# Reading the interface between a minibinder and a bacterial kinase

The target, a kinase from Pseudomonadota: MLIVFSGLPGVGKSSIAKELAKKTSAVYLRIDSAEQAIRCSNVLRDDVGISGYSACCALAKDNLLLGHSVIADCVNPVCWSRDTWMAVATEAGVAGLEVEIICSDLEEHRHRVESRKVDIPGLVLPDWKKVTENEYQPWQRPRIIVDTAGKTLCCCVDELLQHLQTCD

The starting minibinder, 76 residues long: SRELERLKRLAAYHMREIERIYEEYKRLKAEILSAGGRVSPDDAFQLRQILLRAIYHSKKYVKAKSRIRELEEAMQ

This is the structural model for those sequences.
Amino acid sequence: MLIVFSGLPGVGKSSIAKELAKKTSAVYLRIDSAEQAIRCSNVLRDDVGISGYSACCALAKDNLLLGHSVIADCVNPVCWSRDTWMAVATEAGVAGLEVEIICSDLEEHRHRVESRKVDIPGLVLPDWKKVTENEYQPWQRPRIIVDTAGKTLCCCVDELLQHLQTCD
Amino acid sequence: SRELERLKRLAAYHMREIERIYEEYKRLKAEILSAGGRVSPDDAFQLRQILLRAIYHSKKYVKAKSRIRELEEAMQ
Repeated sequence: MLIVFSGLPGVGKSSIAKELAKKTSAVYLRIDSAEQAIRCSNVLRDDVGISGYSACCALAKDNLLLGHSVIADCVNPVCWSRDTWMAVATEAGVAGLEVEIICSDLEEHRHRVESRKVDIPGLVLPDWKKVTENEYQPWQRPRIIVDTAGKTLCCCVDELLQHLQTCD
Repeated sequence: SRELERLKRLAAYHMREIERIYEEYKRLKAEILSAGGRVSPDDAFQLRQILLRAIYHSKKYVKAKSRIRELEEAMQ
């Protein structure tokens, strides 16, 4: 199964995705990690472009074909990136599940963006202005929504696990 | 300025590529529909390549437009 995470920076997406990966033994792929590694390789004359997406999609397909579940940790702000991931599930002949992580409490979301720490060496995190100014296209199809406002990590992960058991 | 004009041509190039890719996307979707609407693994692979190219040119377009805005603001 491919599980595709989406959500703005600072909503708690990566924490939930990592904990889910631990509990399910799924392969965890994080676009930010791939992009930072490629950037630091010094082989590019320009920005990373789509190289992180391209690499992670290929690795996801390989692992899905081997029978592993894969968790894709990405912002996915536009429909094209969401569709790219769902195409990987179809290529591998497995179910694809889309999970949107939101934080409906604006002050809590802002606090997380302003106080969170970098867990990928050298990665530059967006400030609140950049997070609120980024285009995040409205979703036009069903997905699992997990709202982190006022909830613990454990609560959010348990809620998501219940959704996975019902296969909705 | 020469840099501003260069950036405008670059943005226009990427926009034209996005338009060509969107037509390619529509043709593939139409072929899938005419064959019964089921997306095969091979069709999905082709769709992914099309979408990645669209994302690439979209990122380049946005970068060029952002740089144009910076230069135009600096000229005020």

Let's begin with the site. The binder has two helices, and the second lies across the target. Its early turns meet the target's T90 and E91, its middle covers the target's W80 and I50, and farther along its lysines reach the target's acidic loop at D46 and D47. All the structures and binding outcomes here are computed, and none is measured.

Each mutant is built on the best design so far and compared with it. Substitutions are always in the binder.

## Around the target's E91

We start with R to I at position 48 and L to F at position 52. The result is a large predicted loss. The binder's R48 lies against the target's C57, T84 and V88 and forms a salt bridge with E91, while the binder's L52 touches the target's I50 and T84. Isoleucine cannot pair with a charge, and phenylalanine needs more room than leucine. Either could matter, but the mutant has no reliable placement to inspect.

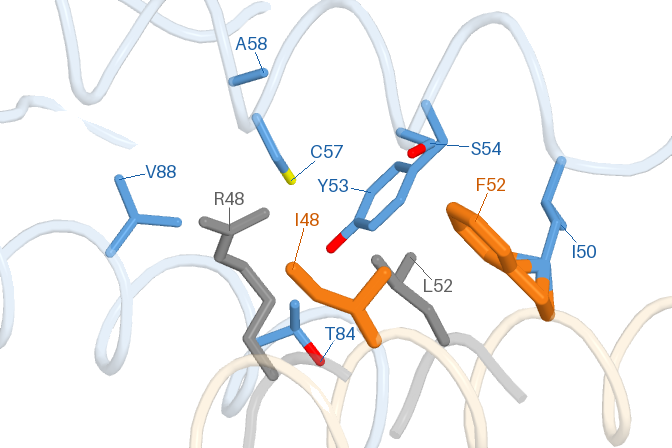
R to I at position 48 and L to F at position 52, with old side chains gray, new ones orange, and target residues, including I50, C57, T84 and V88, blue. Here and below, any dashes link polar atoms that lie close in one sampled model; the text counts only contacts that most of the models share.

Next come A to M at position 44 and F to Y at position 45. This mutant underperforms badly in silico. The binder's small A44 sits against the target's A87, T90 and E91, and its neighbour F45 rests on that same glutamate. No dependable complex emerges, perhaps because methionine crowds a close approach, though tyrosine's hydroxyl may contribute.

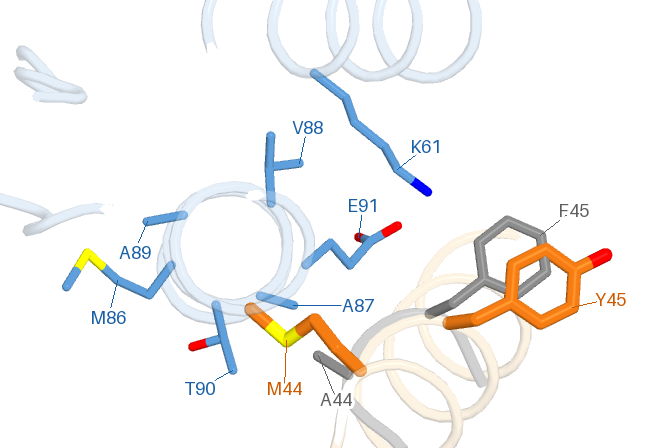
A to M at position 44 and F to Y at position 45, overlaid on the earlier pose near the target's A87, T90 and E91.

Now take D to E at position 42 with F to H at position 45, a pair predicted to impair binding. Position 42 has no lasting contact in either form. The histidine still touches the target's E91 and adds a hydrogen bond to it, but the binder's R48 loses the target's V88. A new hydrogen bond, then, need not bring a net gain.

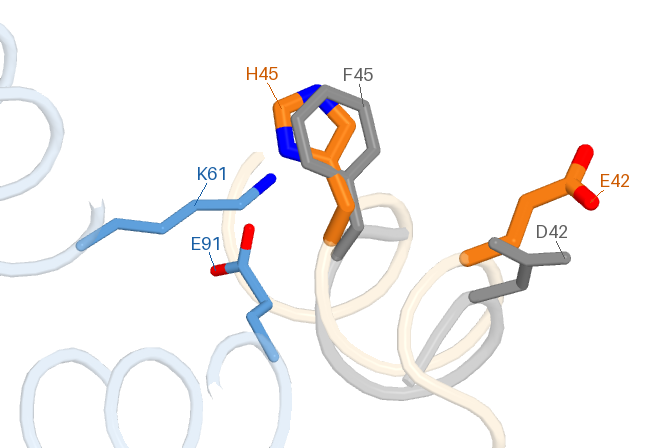
F to H at position 45 and D to E at position 42, with the target's K61 and E91.

## From the target's E91 to W80 and I50

With A to E at position 44 and A to L at position 54, predicted binding falls sharply. Both alanines sit directly against the target, position 44 by E91 and position 54 on W80. Charge repulsion at the first and crowding at the second are plausible, although the mutant's position is too uncertain to confirm either.

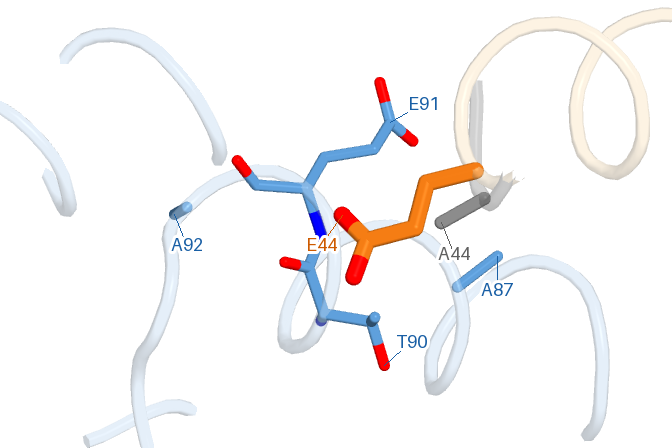
A to E at position 44, superimposed on the earlier pose beside the target's A87, T90 and E91.

What about L to S at position 52 and K to R at position 59? They bring a large predicted loss. Serine removes much of the nonpolar surface that met the target's I50 and T84. Arginine keeps the charge but reshapes a side chain that hydrogen-bonded to the backbone of the target's G49. Without a trustworthy pose, we cannot tell whether that bond survives.

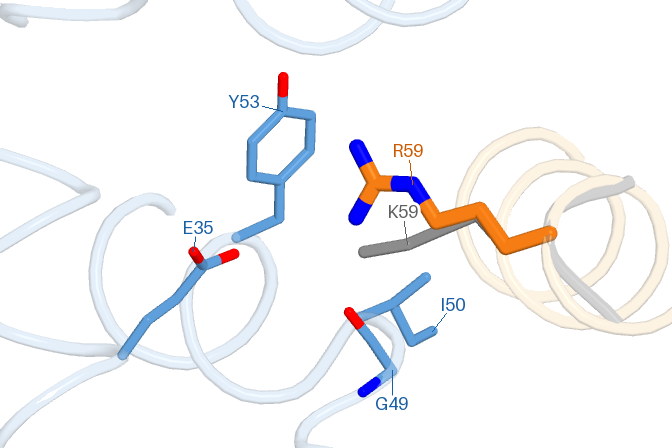
K to R at position 59, laid over the earlier pose with the target's E35, G49, I50 and Y53.

The next mutant carries F to R at position 45 and M to L at position 75, and it underperforms in silico. Position 75 stays clear of the target. You might expect the arginine to form a salt bridge with the target's E91, but it only leans on it, as phenylalanine did. Again the binder's R48 loses the target's V88.

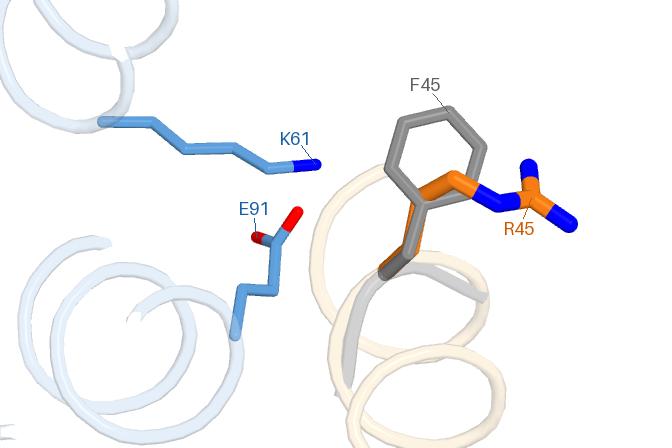
F to R at position 45, beside the target's K61 and E91.

Combining P to A at position 41 with I to D at position 55 is predicted to impair binding severely. The proline touched the target's E91, and the isoleucine nestled among the target's I50, W80 and S81. No clear binding arrangement remains. Burying aspartate's charge in that largely nonpolar patch is probably costly, though the proline's share is unknown.

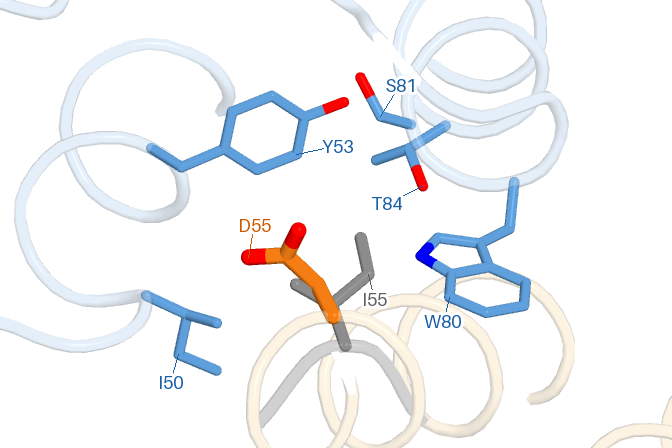
I to D at position 55, with the target's I50, Y53, W80, S81 and T84.

We turn to L to I at position 51 and A to V at position 54. The predicted loss is large. Both original residues touch the target's W80, and the leucine also meets its D83. The replacements stay hydrophobic, yet the binder cannot be placed with confidence. Both branch close to the backbone, which may suit neither the helix nor the fit against tryptophan.

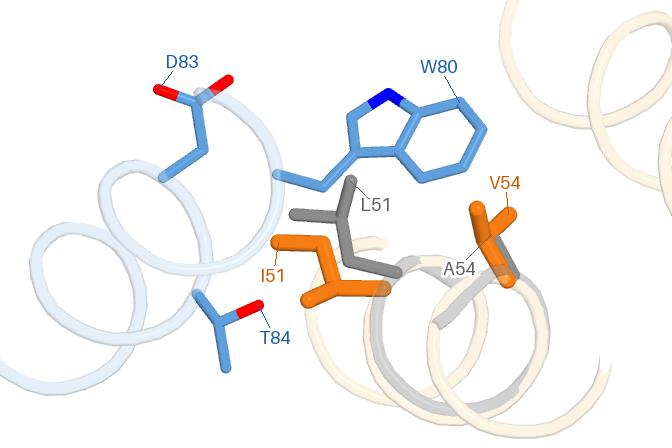
L to I at position 51 and A to V at position 54, overlaid on the earlier pose by the target's W80, D83 and T84.

## The target's V88, T90 and E91

Here we have V to N at position 39, in the binder's loop, and F to K at position 45. The mutant strongly underperforms in silico. The new residues still touch the target's T90 and E91, respectively. Elsewhere, salt bridges form to the target's E35 and E133, while the binder's K63 loses its bridge to the target's D46. These mixed changes do not explain so large a drop. Notice, though, that the binder's R48 loses the target's V88, as it did with histidine or arginine at position 45.

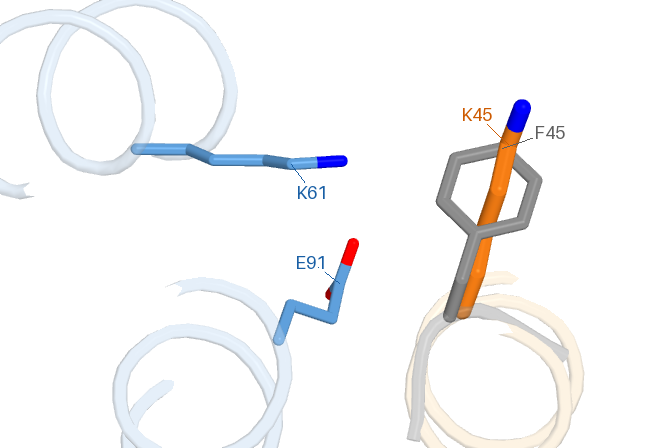
F to K at position 45, near the target's K61 and E91.

For A to I at position 44 with R to Q at position 48, we get a steep predicted loss. Isoleucine adds bulk where alanine fitted closely, and neutral glutamine cannot keep the salt bridge to the target's E91. Both explanations are inferences, since the complex is poorly defined.

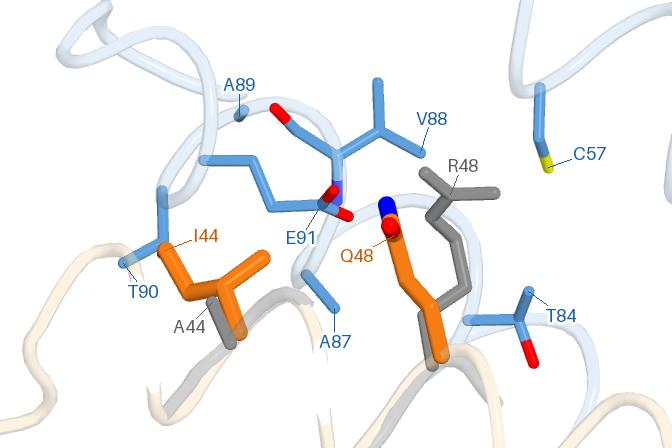
R to Q at position 48 and A to I at position 44, set on the earlier pose among the target's C57, T84, V88, T90 and E91.

R to I at position 48 now appears with S to R at position 66, and the pair is predicted to impair binding greatly. This time we have a pose to read. The isoleucine touches the target's A87, V88 and E91, but the salt bridge and the reach to C57 and T84 are gone. Position 66, previously out of contact, only grazes the target's E133. This suggests that position 48 benefits from arginine's length and charge.

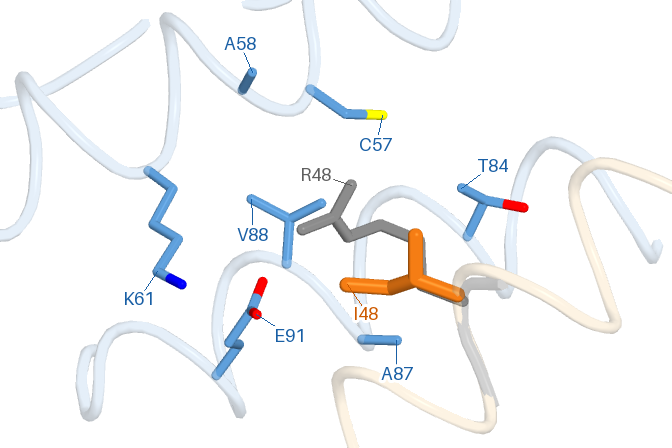
R to I at position 48, with the target's C57, T84, A87, V88 and E91.

## The binder's first helix and the target's W80

Consider E to K at position 19 and S to A at position 34. This mutant outperforms the starting design in silico and becomes the best design so far, so both substitutions carry forward. Neither position holds a steady contact before or after, so contacts do not explain the gain. Alanine may stabilize the helix, or lysine may improve the overall charge balance.

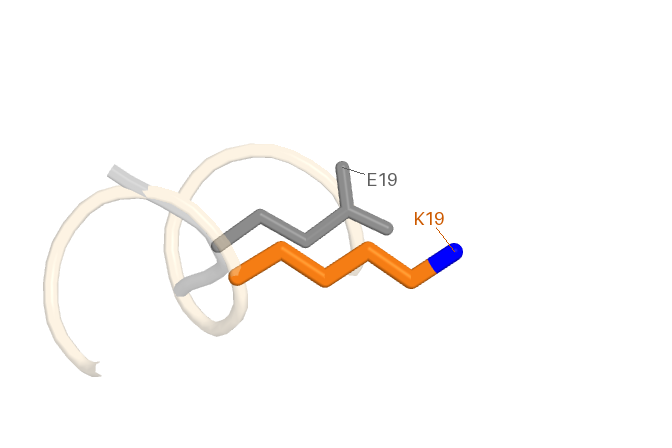
E to K at position 19, with no target residue near enough to draw.

On that background, A to T at position 44 and I to S at position 55 produce a large predicted loss. Threonine puts a branched side chain where alanine met the target's A87, T90 and E91. Serine probably cannot cover the target's I50 and W80 as isoleucine did. The binder finds no convincing placement.

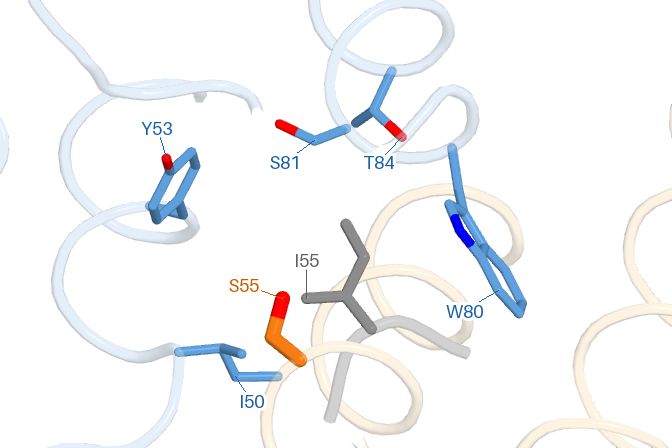
I to S at position 55, with the target's I50, Y53, W80, S81 and T84.

Then we try L to A at position 10 and E to G at position 23. Predicted binding is essentially unchanged, and neither is kept. That fits their location, as both lie in the first helix without a stable target contact in either form.

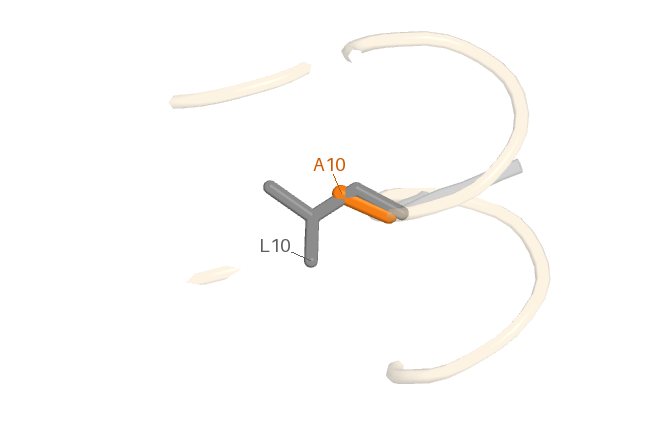
L to A at position 10, with no target residue within drawing range.

Y to A at position 25 comes with S to P at position 58, and the mutant underperforms by a wide margin in silico. The original residues only brush the target's D83 and W80, respectively, and those contacts vanish. The binder also loses the contacts from I18 to the target's W80 and from V39 to its T90, along with the hydrogen bond to its G49. Such scattered losses would fit proline distorting the second helix, although removing tyrosine may matter too.

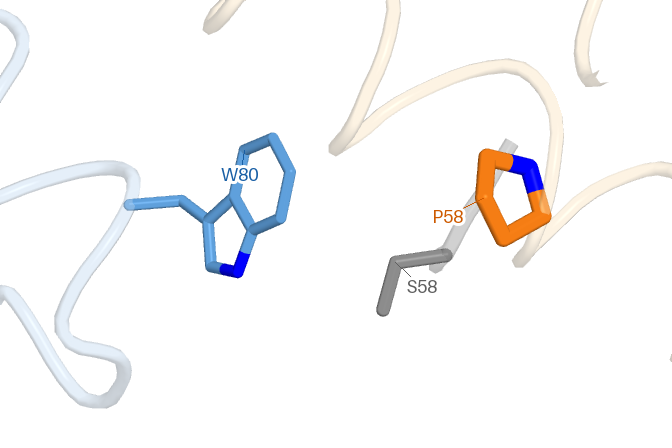
S to P at position 58, beside the target's W80.

Now pair L to A at position 10 with I to T at position 18. The predicted gain is large, and both join the best design so far. Position 10 remains away from the target, and threonine touches the target's W80, as isoleucine did. The new contacts appear a helical turn along, where the binder's Y22 settles against the target's C79 and W80 and hydrogen-bonds to its D83. Meanwhile, the binder's L52 and Y56 let go of the target's T84 and I50, respectively.

Perhaps the smaller threonine lets the first helix sit closer. The earlier neutral result involving position 10 points toward position 18, but neither substitution is tested alone.

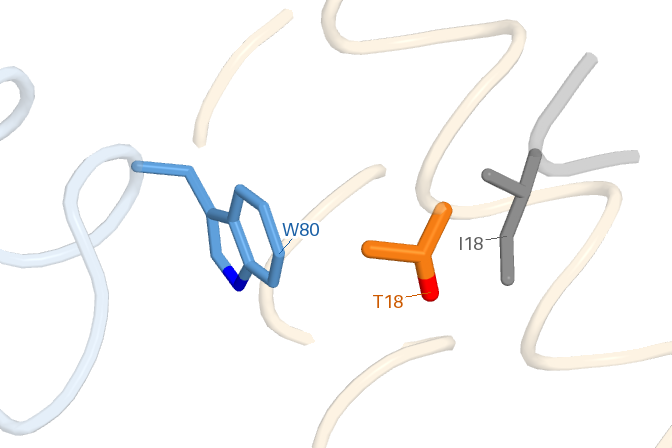
I to T at position 18, beside the target's W80.

From there, A to Q at position 44 and I to P at position 55 are predicted to impair binding heavily. Glutamine enlarges the residue facing the target's T90 and E91. Proline, a helix breaker, replaces an isoleucine that by now touches the target's I50, Y53, W80, S81 and T84. Either could account for the lack of a credible pose.

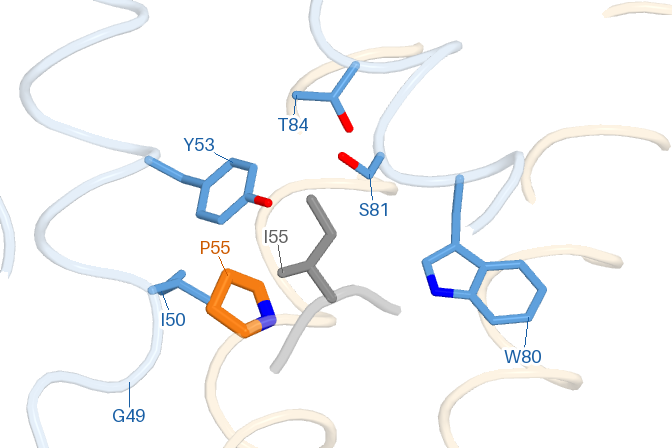
I to P at position 55, placed on the earlier pose with the target's I50, Y53, W80, S81 and T84.

## The interface as a whole

The best design overall carries L to A at position 10, I to T at position 18, E to K at position 19 and S to A at position 34. It far outperforms the start in silico, with a confidently modelled interface, and all its substitutions lie in the first helix.

Its sequence: SRELERLKRAAAYHMRETKRIYEEYKRLKAEILAAGGRVSPDDAFQLRQILLRAIYHSKKYVKAKSRIRELEEAMQ

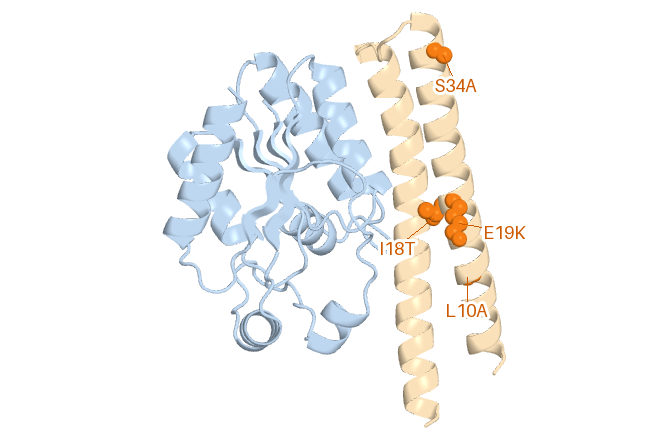
The final complex, with the target pale blue, the binder pale orange, and side chains that differ from the start as orange spheres.

So what does this target want? Since substitutions come in pairs, preferences at single positions remain inferences. Around the target's W80, the predictions favor a close nonpolar fit from the binder's L51, A54 and I55, bordered by its T18 and its hydrogen-bonding Y22 and S58. By the target's E91, they favor a small alanine at binder position 44, phenylalanine at 45 and a long, positive arginine at 48.

Complementary charges complete the modelled interface, though they are little tested. The binder's K59 pairs with the target's E35, and the binder's K60 and K63 with the target's D46 and D47. The binder's R69 and E73 meet the target's E133 and K129, respectively.

The predictions argue against added bulk at binder positions 44 and 54, polar residues at 55, basic residues at 45, loss of the arginine at 48, and proline in the middle of the second helix. They favor preserving that helix's contact face and adjusting the first helix beside the target's W80.